Q: Which surface of the target does this nanobody cover?

A: The target is a DUF721 domain-containing protein from Burkholderiales. The nanobody lies across two helical stretches and the loop following one of them. The structures and binding outcomes here are all computed, and no experiment supports them.

Q: These are the sequences, each numbered straight along its chain rather than by an antibody scheme.

Target: MSPARSLSRTYSLEQAAGEAPALAALMDRARRSRHLLEQVLHRIPPGLRPQVQAGPLDDTQWCLLVSNPSAATKLRHLTPLLLQDLSQLDAQVTGIRIKIQSGGR

Starting nanobody: QVQLVESGGGLVQAGGTLKLSCAASGSLSGLRSMAWYRQAPGKQRELVASIFDDGYTKYADSVKGRFTISKDNAENTLYLRMNSLKPEDTAVYYCKATLGIGLSLVDYWGQGTQVTVSS

Structure prediction before any mutation:
Amino acid sequence: MSPARSLSRTYSLEQAAGEAPALAALMDRARRSRHLLEQVLHRIPPGLRPQVQAGPLDDTQWCLLVSNPSAATKLRHLTPLLLQDLSQLDAQVTGIRIKIQSGGR
Amino acid sequence: QVQLVESGGGLVQAGGTLKLSCAASGSLSGLRSMAWYRQAPGKQRELVASIFDDGYTKYADSVKGRFTISKDNAENTLYLRMNSLKPEDTAVYYCKATLGIGLSLVDYWGQGTQVTVSS
Repeated sequence: MSPARSLSRTYSLEQAAGEAPALAALMDRARRSRHLLEQVLHRIPPGLRPQVQAGPLDDTQWCLLVSNPSAATKLRHLTPLLLQDLSQLDAQVTGIRIKIQSGGR
Repeated sequence: QVQLVESGGGLVQAGGTLKLSCAASGSLSGLRSMAWYRQAPGKQRELVASIFDDGYTKYADSVKGRFTISKDNAENTLYLRMNSLKPEDTAVYYCKATLGIGLSLVDYWGQGTQVTVSS
């Protein structure tokens, strides 16, 4: 009789059930952020597009990730136009934050 | 080139339920989003809920948990299911569709349907 194995299996099933809704919510927000970027991508010059990635999306605040400070400056000048489009689409996004990815080589 | 016709409004007692429909006709190529707005007497038109071309939905805080927006793509009909209605929900409800045409976004509006919630 191995109660520990039964408890371990029970805990594992409870852990999986408890994590599935949170993971689904995280994946939904990531998909939504990428979709928002697709919706406004035409506003971003083709040369800048490879340097921009969708970042975290909170209720009304949307983060865009850029590869370097020069890209951040260029993208910041475009954010009023991006917000205008998102407002017209009823996306309820009222602010865009730009963060530089500090990924090393 | 897009026509939107709302229906399903009416008089209902507080706590009741209504389902609004918005039938869309015409060329819907390029549809990016649809939404329900409402306007109470003497107030500005306000967003109630929106649904995007990928199925994502957003709600005004005042209706979260009570209202559900949905769309039937085969019938090109937008719905708003309104549960737990309050007198504050009394308004004309409008359907809106936003299409991408070229590099521009173009809005189309319906004529509205009256919802009246009595206490």

How are substitutions judged?

A: Each round alters the baseline, meaning the best design so far, and is compared with it. Substitutions carry forward only if predicted binding improves.

Q: The first round is D54S+Y56D, in CDR2. Binder D54 forms a salt bridge with target R31 and rests against target H35, while binder Y56 lies against target R32. In which direction does the pair push predicted binding?

A: Steeply downward. The variant has no reliable placement on the target. Giving up a charge pair and an aromatic surface could explain that, but their shares cannot be separated.

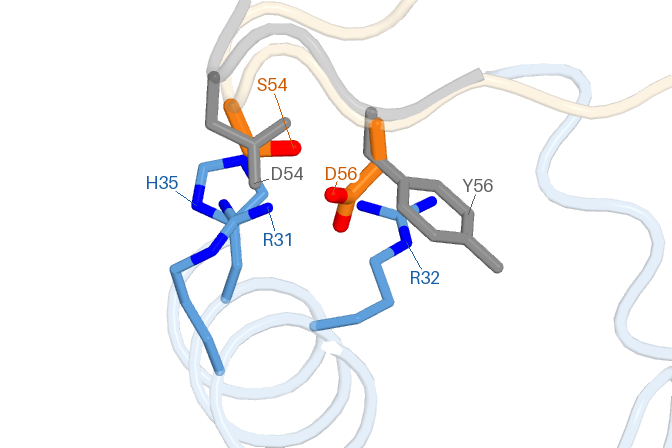
D54S+Y56D is overlaid on the earlier pose, with old side chains gray, new ones orange, and target R31, R32 and H35 blue. Here and below, any dashes link polar atoms that lie close in one sampled model; the text counts only contacts that most of the models share.

Q: The binder's own R32, in CDR1, hydrogen-bonds to target Q39 and leans on target L89. Is the R32H variant predicted to bind less or more avidly than the baseline?

A: Much less avidly, with no convincing bound arrangement. Histidine is shorter and mostly neutral, so it probably cannot reach both partners as arginine does.

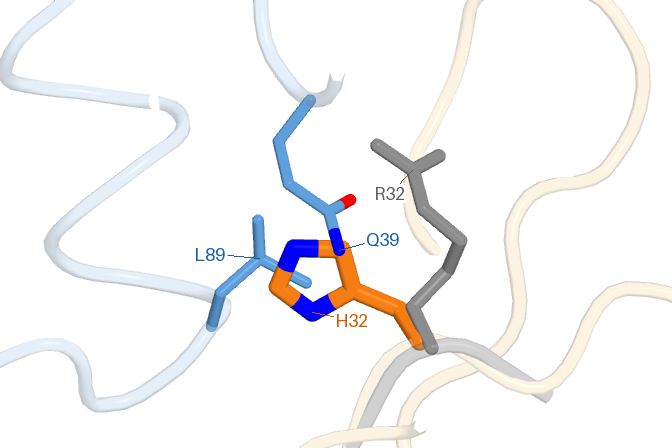
R32H is overlaid on the earlier pose beside target Q39 and L89.

Q: Binder L105, in CDR3, nestles against target D85, Q88 and L89, and its backbone hydrogen-bonds to that glutamine. Is L105T expected to make a stronger binder?

A: No, a far weaker one, whose position is uncertain. Threonine is smaller, polar and branched near the backbone, and likely covers this helix less well than leucine.

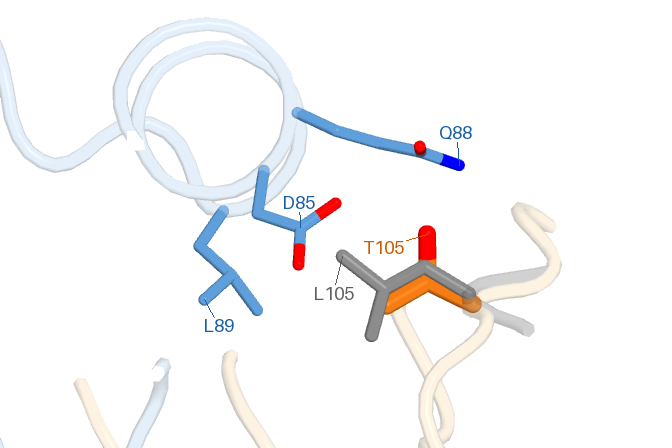
L105T is set on the earlier pose with target D85, Q88 and L89.

Q: Next is S50Y+T98D. Binder S50, in CDR2, hydrogen-bonds to the backbone of target D90, and binder T98, in CDR3, touches target L89. Which way does modelled binding move?

A: Sharply down, and no dependable complex emerges. Tyrosine may crowd the target loop, while aspartate would put a charge against a leucine. Either could be enough.

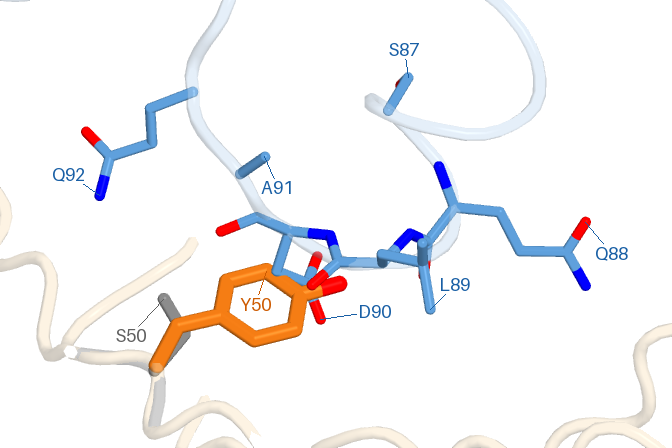
S50Y is superimposed on the earlier pose near target Q88, L89, D90 and Q92.

Q: R32T+K58R changes binder R32, with its contacts to target Q39 and L89, and CDR2's K58, which bonds to the side chain and backbone of target D59 and touches target Q92. Is binding predicted to be less or more avid?

A: Far less avid, without a trustworthy pose. Since R32H also fares badly, losing that arginine is a plausible cause, though K58R may contribute despite keeping its charge.

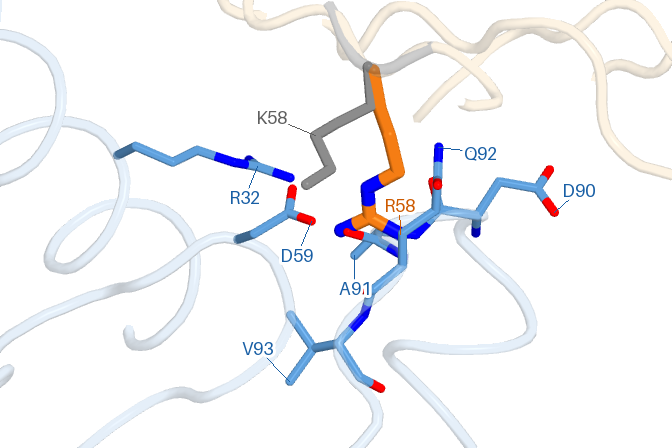
K58R is overlaid on the earlier pose near target R32, D59, D90 and Q92.

Q: K58N+S104G replaces the same lysine, the partner of target D59, along with CDR3's S104, which has no lasting target contact. Is this a stronger binder in the predictions?

A: No, weaker. The nanobody sits differently, with its N58 grazing target R32, Q39 and L89 and its G104 grazing target P50. Losing the salt bridge or loosening CDR3 might prompt the shift, but neither is isolated.

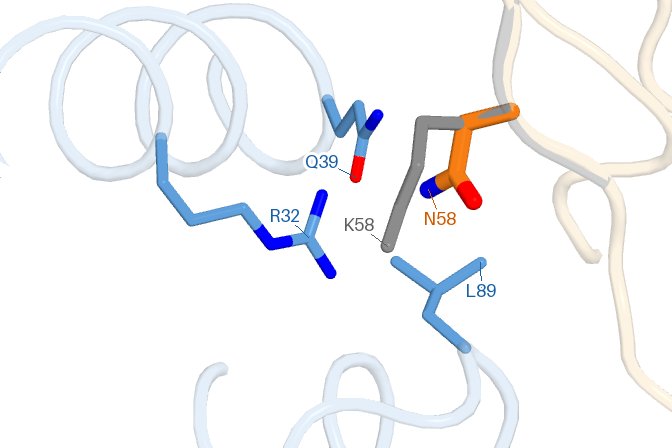
K58N appears with the old binder laid onto the new pose, beside target R32, Q39 and L89.

Q: Binder D107, in CDR3, lies against target Q88 and hydrogen-bonds to it. Where does D107Y send computed binding?

A: A long way down, leaving no clear binding mode. A compact carboxylate suits the glutamine's amide, and a bulky ring probably cannot reproduce that geometry.

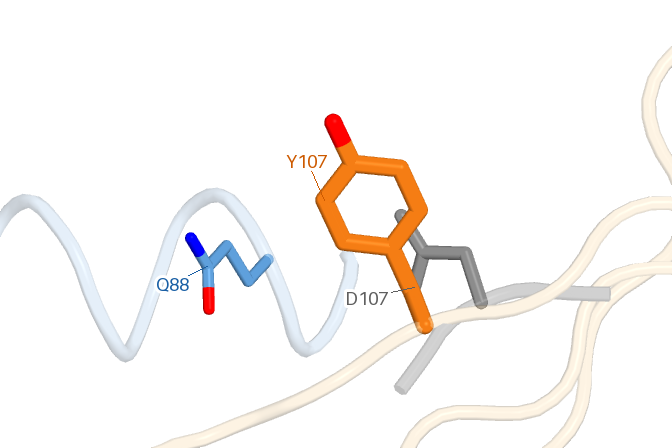
D107Y is shown with target Q88.

Q: Binder F52, in CDR2, presses against target R32, L89, D90 and A91. Should we expect F52L to bind less or more avidly?

A: More avidly, by prediction, so F52L enters the baseline. L52 only brushes target H35, L36 and L89, while binder T98 gains a hydrogen bond to the backbone of target Q88. The smaller hydrophobic side chain may let neighbouring parts of the nanobody settle more comfortably.

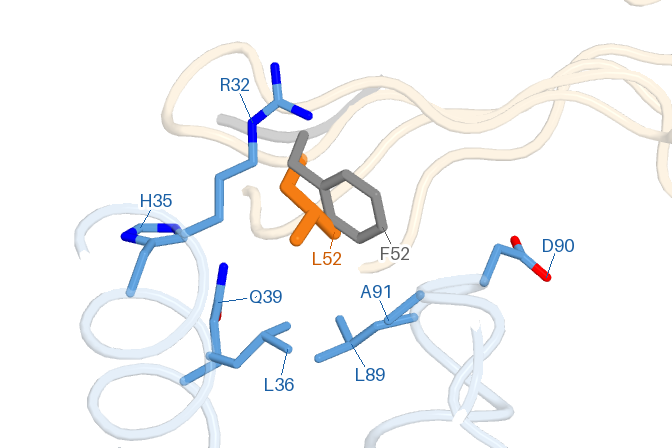
F52L is shown among target R32, H35, L36, L89, D90 and A91.

Q: A35D+L105R alters CDR1's A35, which touches target D90, and binder L105, which covers target D85, Q88 and L89. Is the variant predicted to be stronger than the new baseline?

A: No, much weaker, and it cannot be placed with confidence. The added aspartate would face the like charge of target D90, and arginine may be a poor substitute for leucine's compact nonpolar surface.

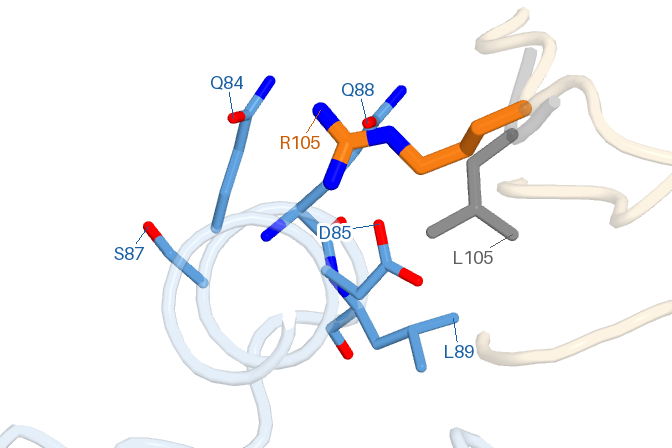
L105R is set on the earlier pose near target D85, Q88 and L89.

Q: In K58N+G100R, binder K58 again gives up its link to target D59, and CDR3's G100 starts with no regular contact. In which direction does predicted binding go?

A: Upward, and both substitutions are kept. N58 hydrogen-bonds to the backbone of target D90 and touches target Q92. R100 hydrogen-bonds to target H42 and the backbone of target Q39, and binder L52 now meets target A91. Arginine's reach plausibly adds an anchor. K58N also belongs to an earlier losing pair, so its own value remains unclear.

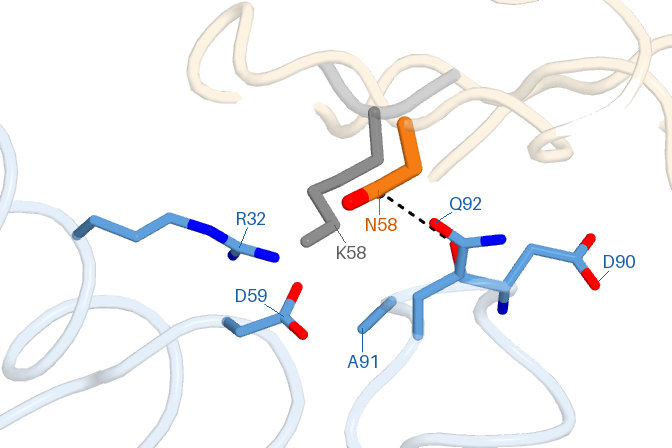
K58N is shown with target R32, D59, D90, A91 and Q92.

Q: D53S+S104G changes CDR2's D53, which hydrogen-bonds to target H35 and Q39, and the unengaged binder S104. Is modelled binding less or more avid?

A: About equally avid, so the baseline stands. S53 bonds to the same two residues, and G104 skims target R43. A small hydroxyl seems able to do the carboxylate's job here.

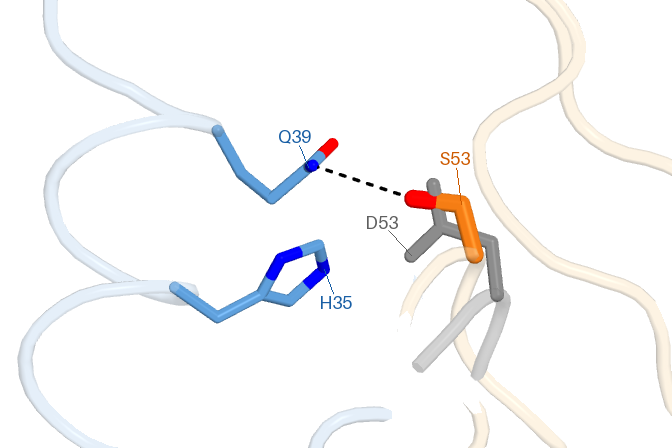
D53S is shown beside target H35 and Q39.

Q: Binder S33, in CDR1, touches target L89 and hydrogen-bonds to its backbone. Binder D54 by now just rests on target H35. Does S33L+D54R give a stronger predicted binder?

A: No, a far weaker one. R54 stays on target H35 and forms a salt bridge with target E38, and binder Y56 picks up target R31 and H35. But L33 touches target L89 without the hydrogen bond, and binder R32, L47 and S50 lose their packing on target L89, Q92 and D90, respectively. The disturbance around that loop probably outweighs the gains.

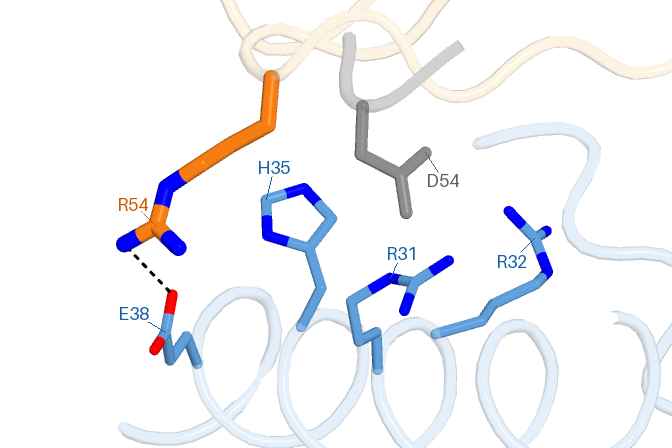
D54R is shown with target R31, R32, H35 and E38.

Q: D54V+K96R replaces binder D54, against target H35, and CDR3's K96, which pairs with the charge of target D90 and bonds to the backbone of target Q88. Which way is binding expected to move?

A: Far downward, although both new residues keep those contacts. Elsewhere, binder Y56, N58 and L103 gain contacts with target H35, R32 and R43, respectively, while binder L47, L52 and D53 lose links to target Q92, A91 and H35. The bulkier arginine might shift the fit, but the contacts do not explain so large a drop.

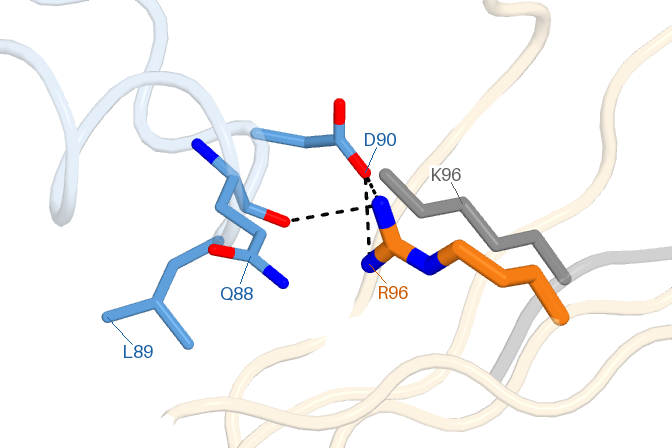
K96R is shown with target Q88, L89 and D90.

Q: Binder R100 holds target Q39 and H42, and binder D107 holds target Q88. Is R100N+D107Q predicted to bind less or more avidly?

A: Much less avidly, with no credible docking. Asparagine likely falls short of arginine's partners, and glutamine changes both length and charge at position 107, so two attachments may weaken together.

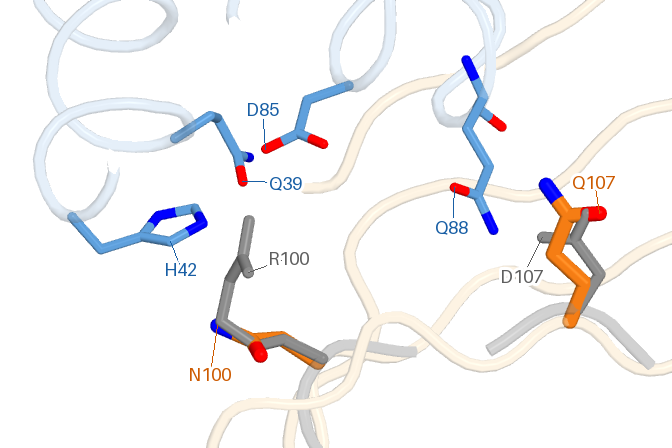
R100N+D107Q is overlaid on the earlier pose with target Q39, H42, D85 and Q88.

Q: D54E+D107V again alters the binder's aspartates at target H35 and Q88. Is it stronger than the baseline, as modelled?

A: No, weaker. E54 adds a hydrogen bond to target H35, but V107 finds no steady partner, and binder L105 loses its backbone bond to target Q88. Valine's side chain cannot hydrogen-bond, making it the likelier culprit.

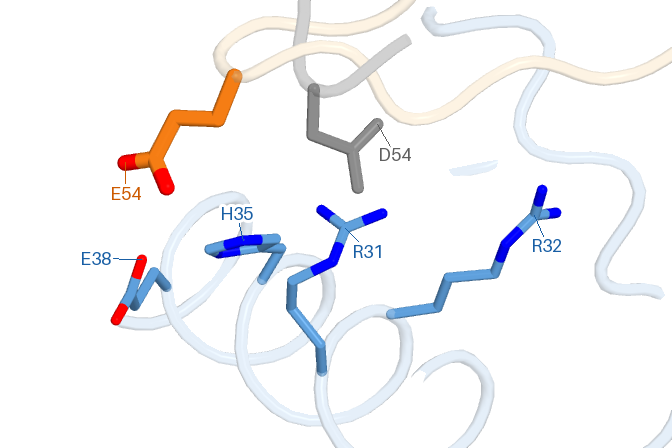
D54E is shown near target R31, R32, H35 and E38.

Q: Binder K96 links target D90 to the backbone of target Q88, a residue that binder D107 also engages. In which direction does K96H+D107L push computed binding?

A: Strongly downward, with the pose left unresolved. Histidine lacks lysine's reach and dependable charge, and leucine is nonpolar, so this polar network probably comes apart.

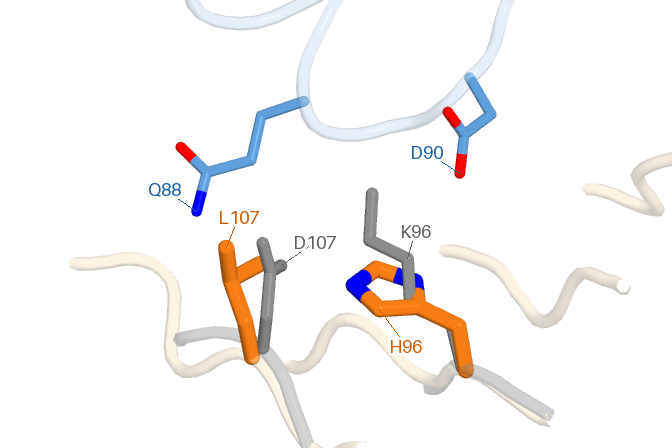
K96H+D107L is superimposed on the earlier pose beside target Q88 and D90.

Q: D54E+S104G lengthens the binder residue resting on target H35 and trims binder S104, which has no consistent partner. Is predicted binding less or more avid?

A: More avid, and the pair joins the baseline. E54 and G104 only lightly touch target R31 and R43, respectively. Binder Y56 gains packing on target H35 and L36, and the backbone of binder L103 bonds to target R43, although binder D53 loses both hydrogen bonds. The benefit looks indirect, perhaps from glycine letting CDR3 adjust as CDR2 shifts. Each substitution appears earlier in pairs that bring no gain, so neither earns sole credit.

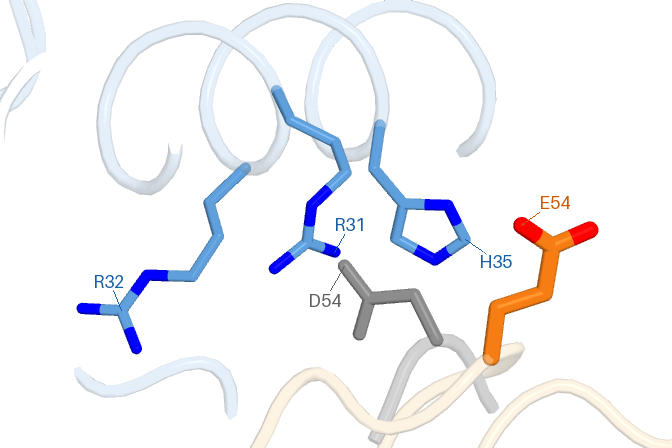
D54E is shown with target R31, R32 and H35.

Q: Binder Y59, in CDR2, scarcely reaches target Q92. Is Y59F expected to be a stronger binder?

A: No, roughly equivalent, and it is not kept. F59 makes the same glancing contact, and the backbone of binder G55 gains a hydrogen bond to target R31. The tyrosine hydroxyl appears to matter little.

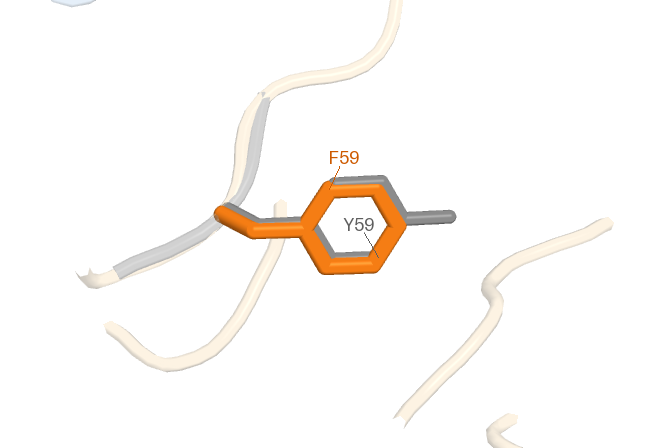
Y59F is shown with no target residue near enough to draw.

Q: Binder R32 leans on target L89 and now bonds to target Q39 through its own backbone. Binder Y56 lies across target R32, H35 and L36. Where does R32L+Y56F take predicted binding?

A: Far downward, with no well-defined complex. Histidine, threonine and leucine at binder position 32 all accompany large losses, suggesting that arginine's length or charge matters. Removing the tyrosine hydroxyl could also contribute.

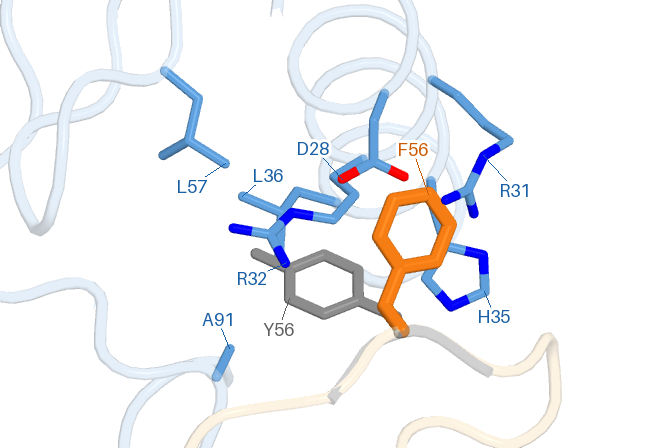
Y56F is set on the earlier pose near target R31, R32, H35 and L36.

Q: Which design comes out best overall?

A: The one carrying F52L+D54E+K58N+G100R+S104G. It is predicted to bind far better than the starting nanobody, with a confidently modelled interface.

Its sequence is: QVQLVESGGGLVQAGGTLKLSCAASGSLSGLRSMAWYRQAPGKQRELVASILDEGYTNYADSVKGRFTISKDNAENTLYLRMNSLKPEDTAVYYCKATLRIGLGLVDYWGQGTQVTVSS

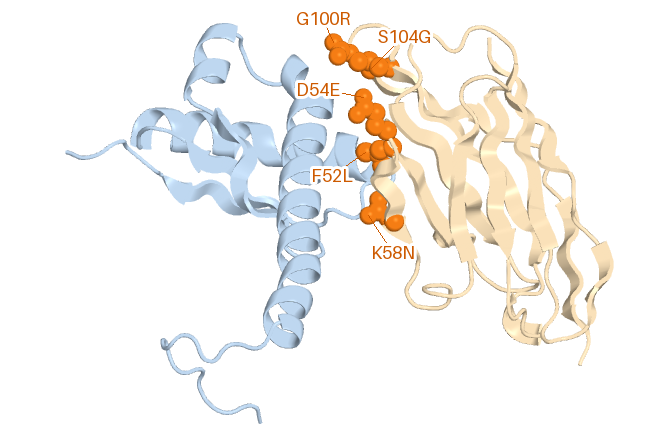
The whole final complex has the target in pale blue, the binder in pale orange, and side chains that differ from the start as orange spheres.

Q: What does this target want from a binder?

A: The predictions favor a close, largely polar fit around target Q88, L89 and D90, where helix gives way to loop. On the binder, small S33 and S50 bond to that backbone, as do N58 and T98. Binder K96 and framework Y37 engage target D90, while binder L105 supplies nonpolar cover and binder D107 a hydrogen bond at target Q88.

Along the other helical stretch, they favor binder arginines at 32 and 100, near target Q39 and H42, leucine over phenylalanine at 52, and tyrosine at 56 against target R32, H35 and L36. Binder E54 and G104 are favored as a pair, and serine at 53 and phenylalanine at 59 seem tolerated.

They disfavor replacing binder R32, L105 or D107, each of which suffers under a single substitution. Paired substitutions also caution against changing binder K96, adding bulk at 33 or 50, or putting acids at 35 or 98. A new contact at the rim is not expected to repay a looser hold on target Q88 through D90.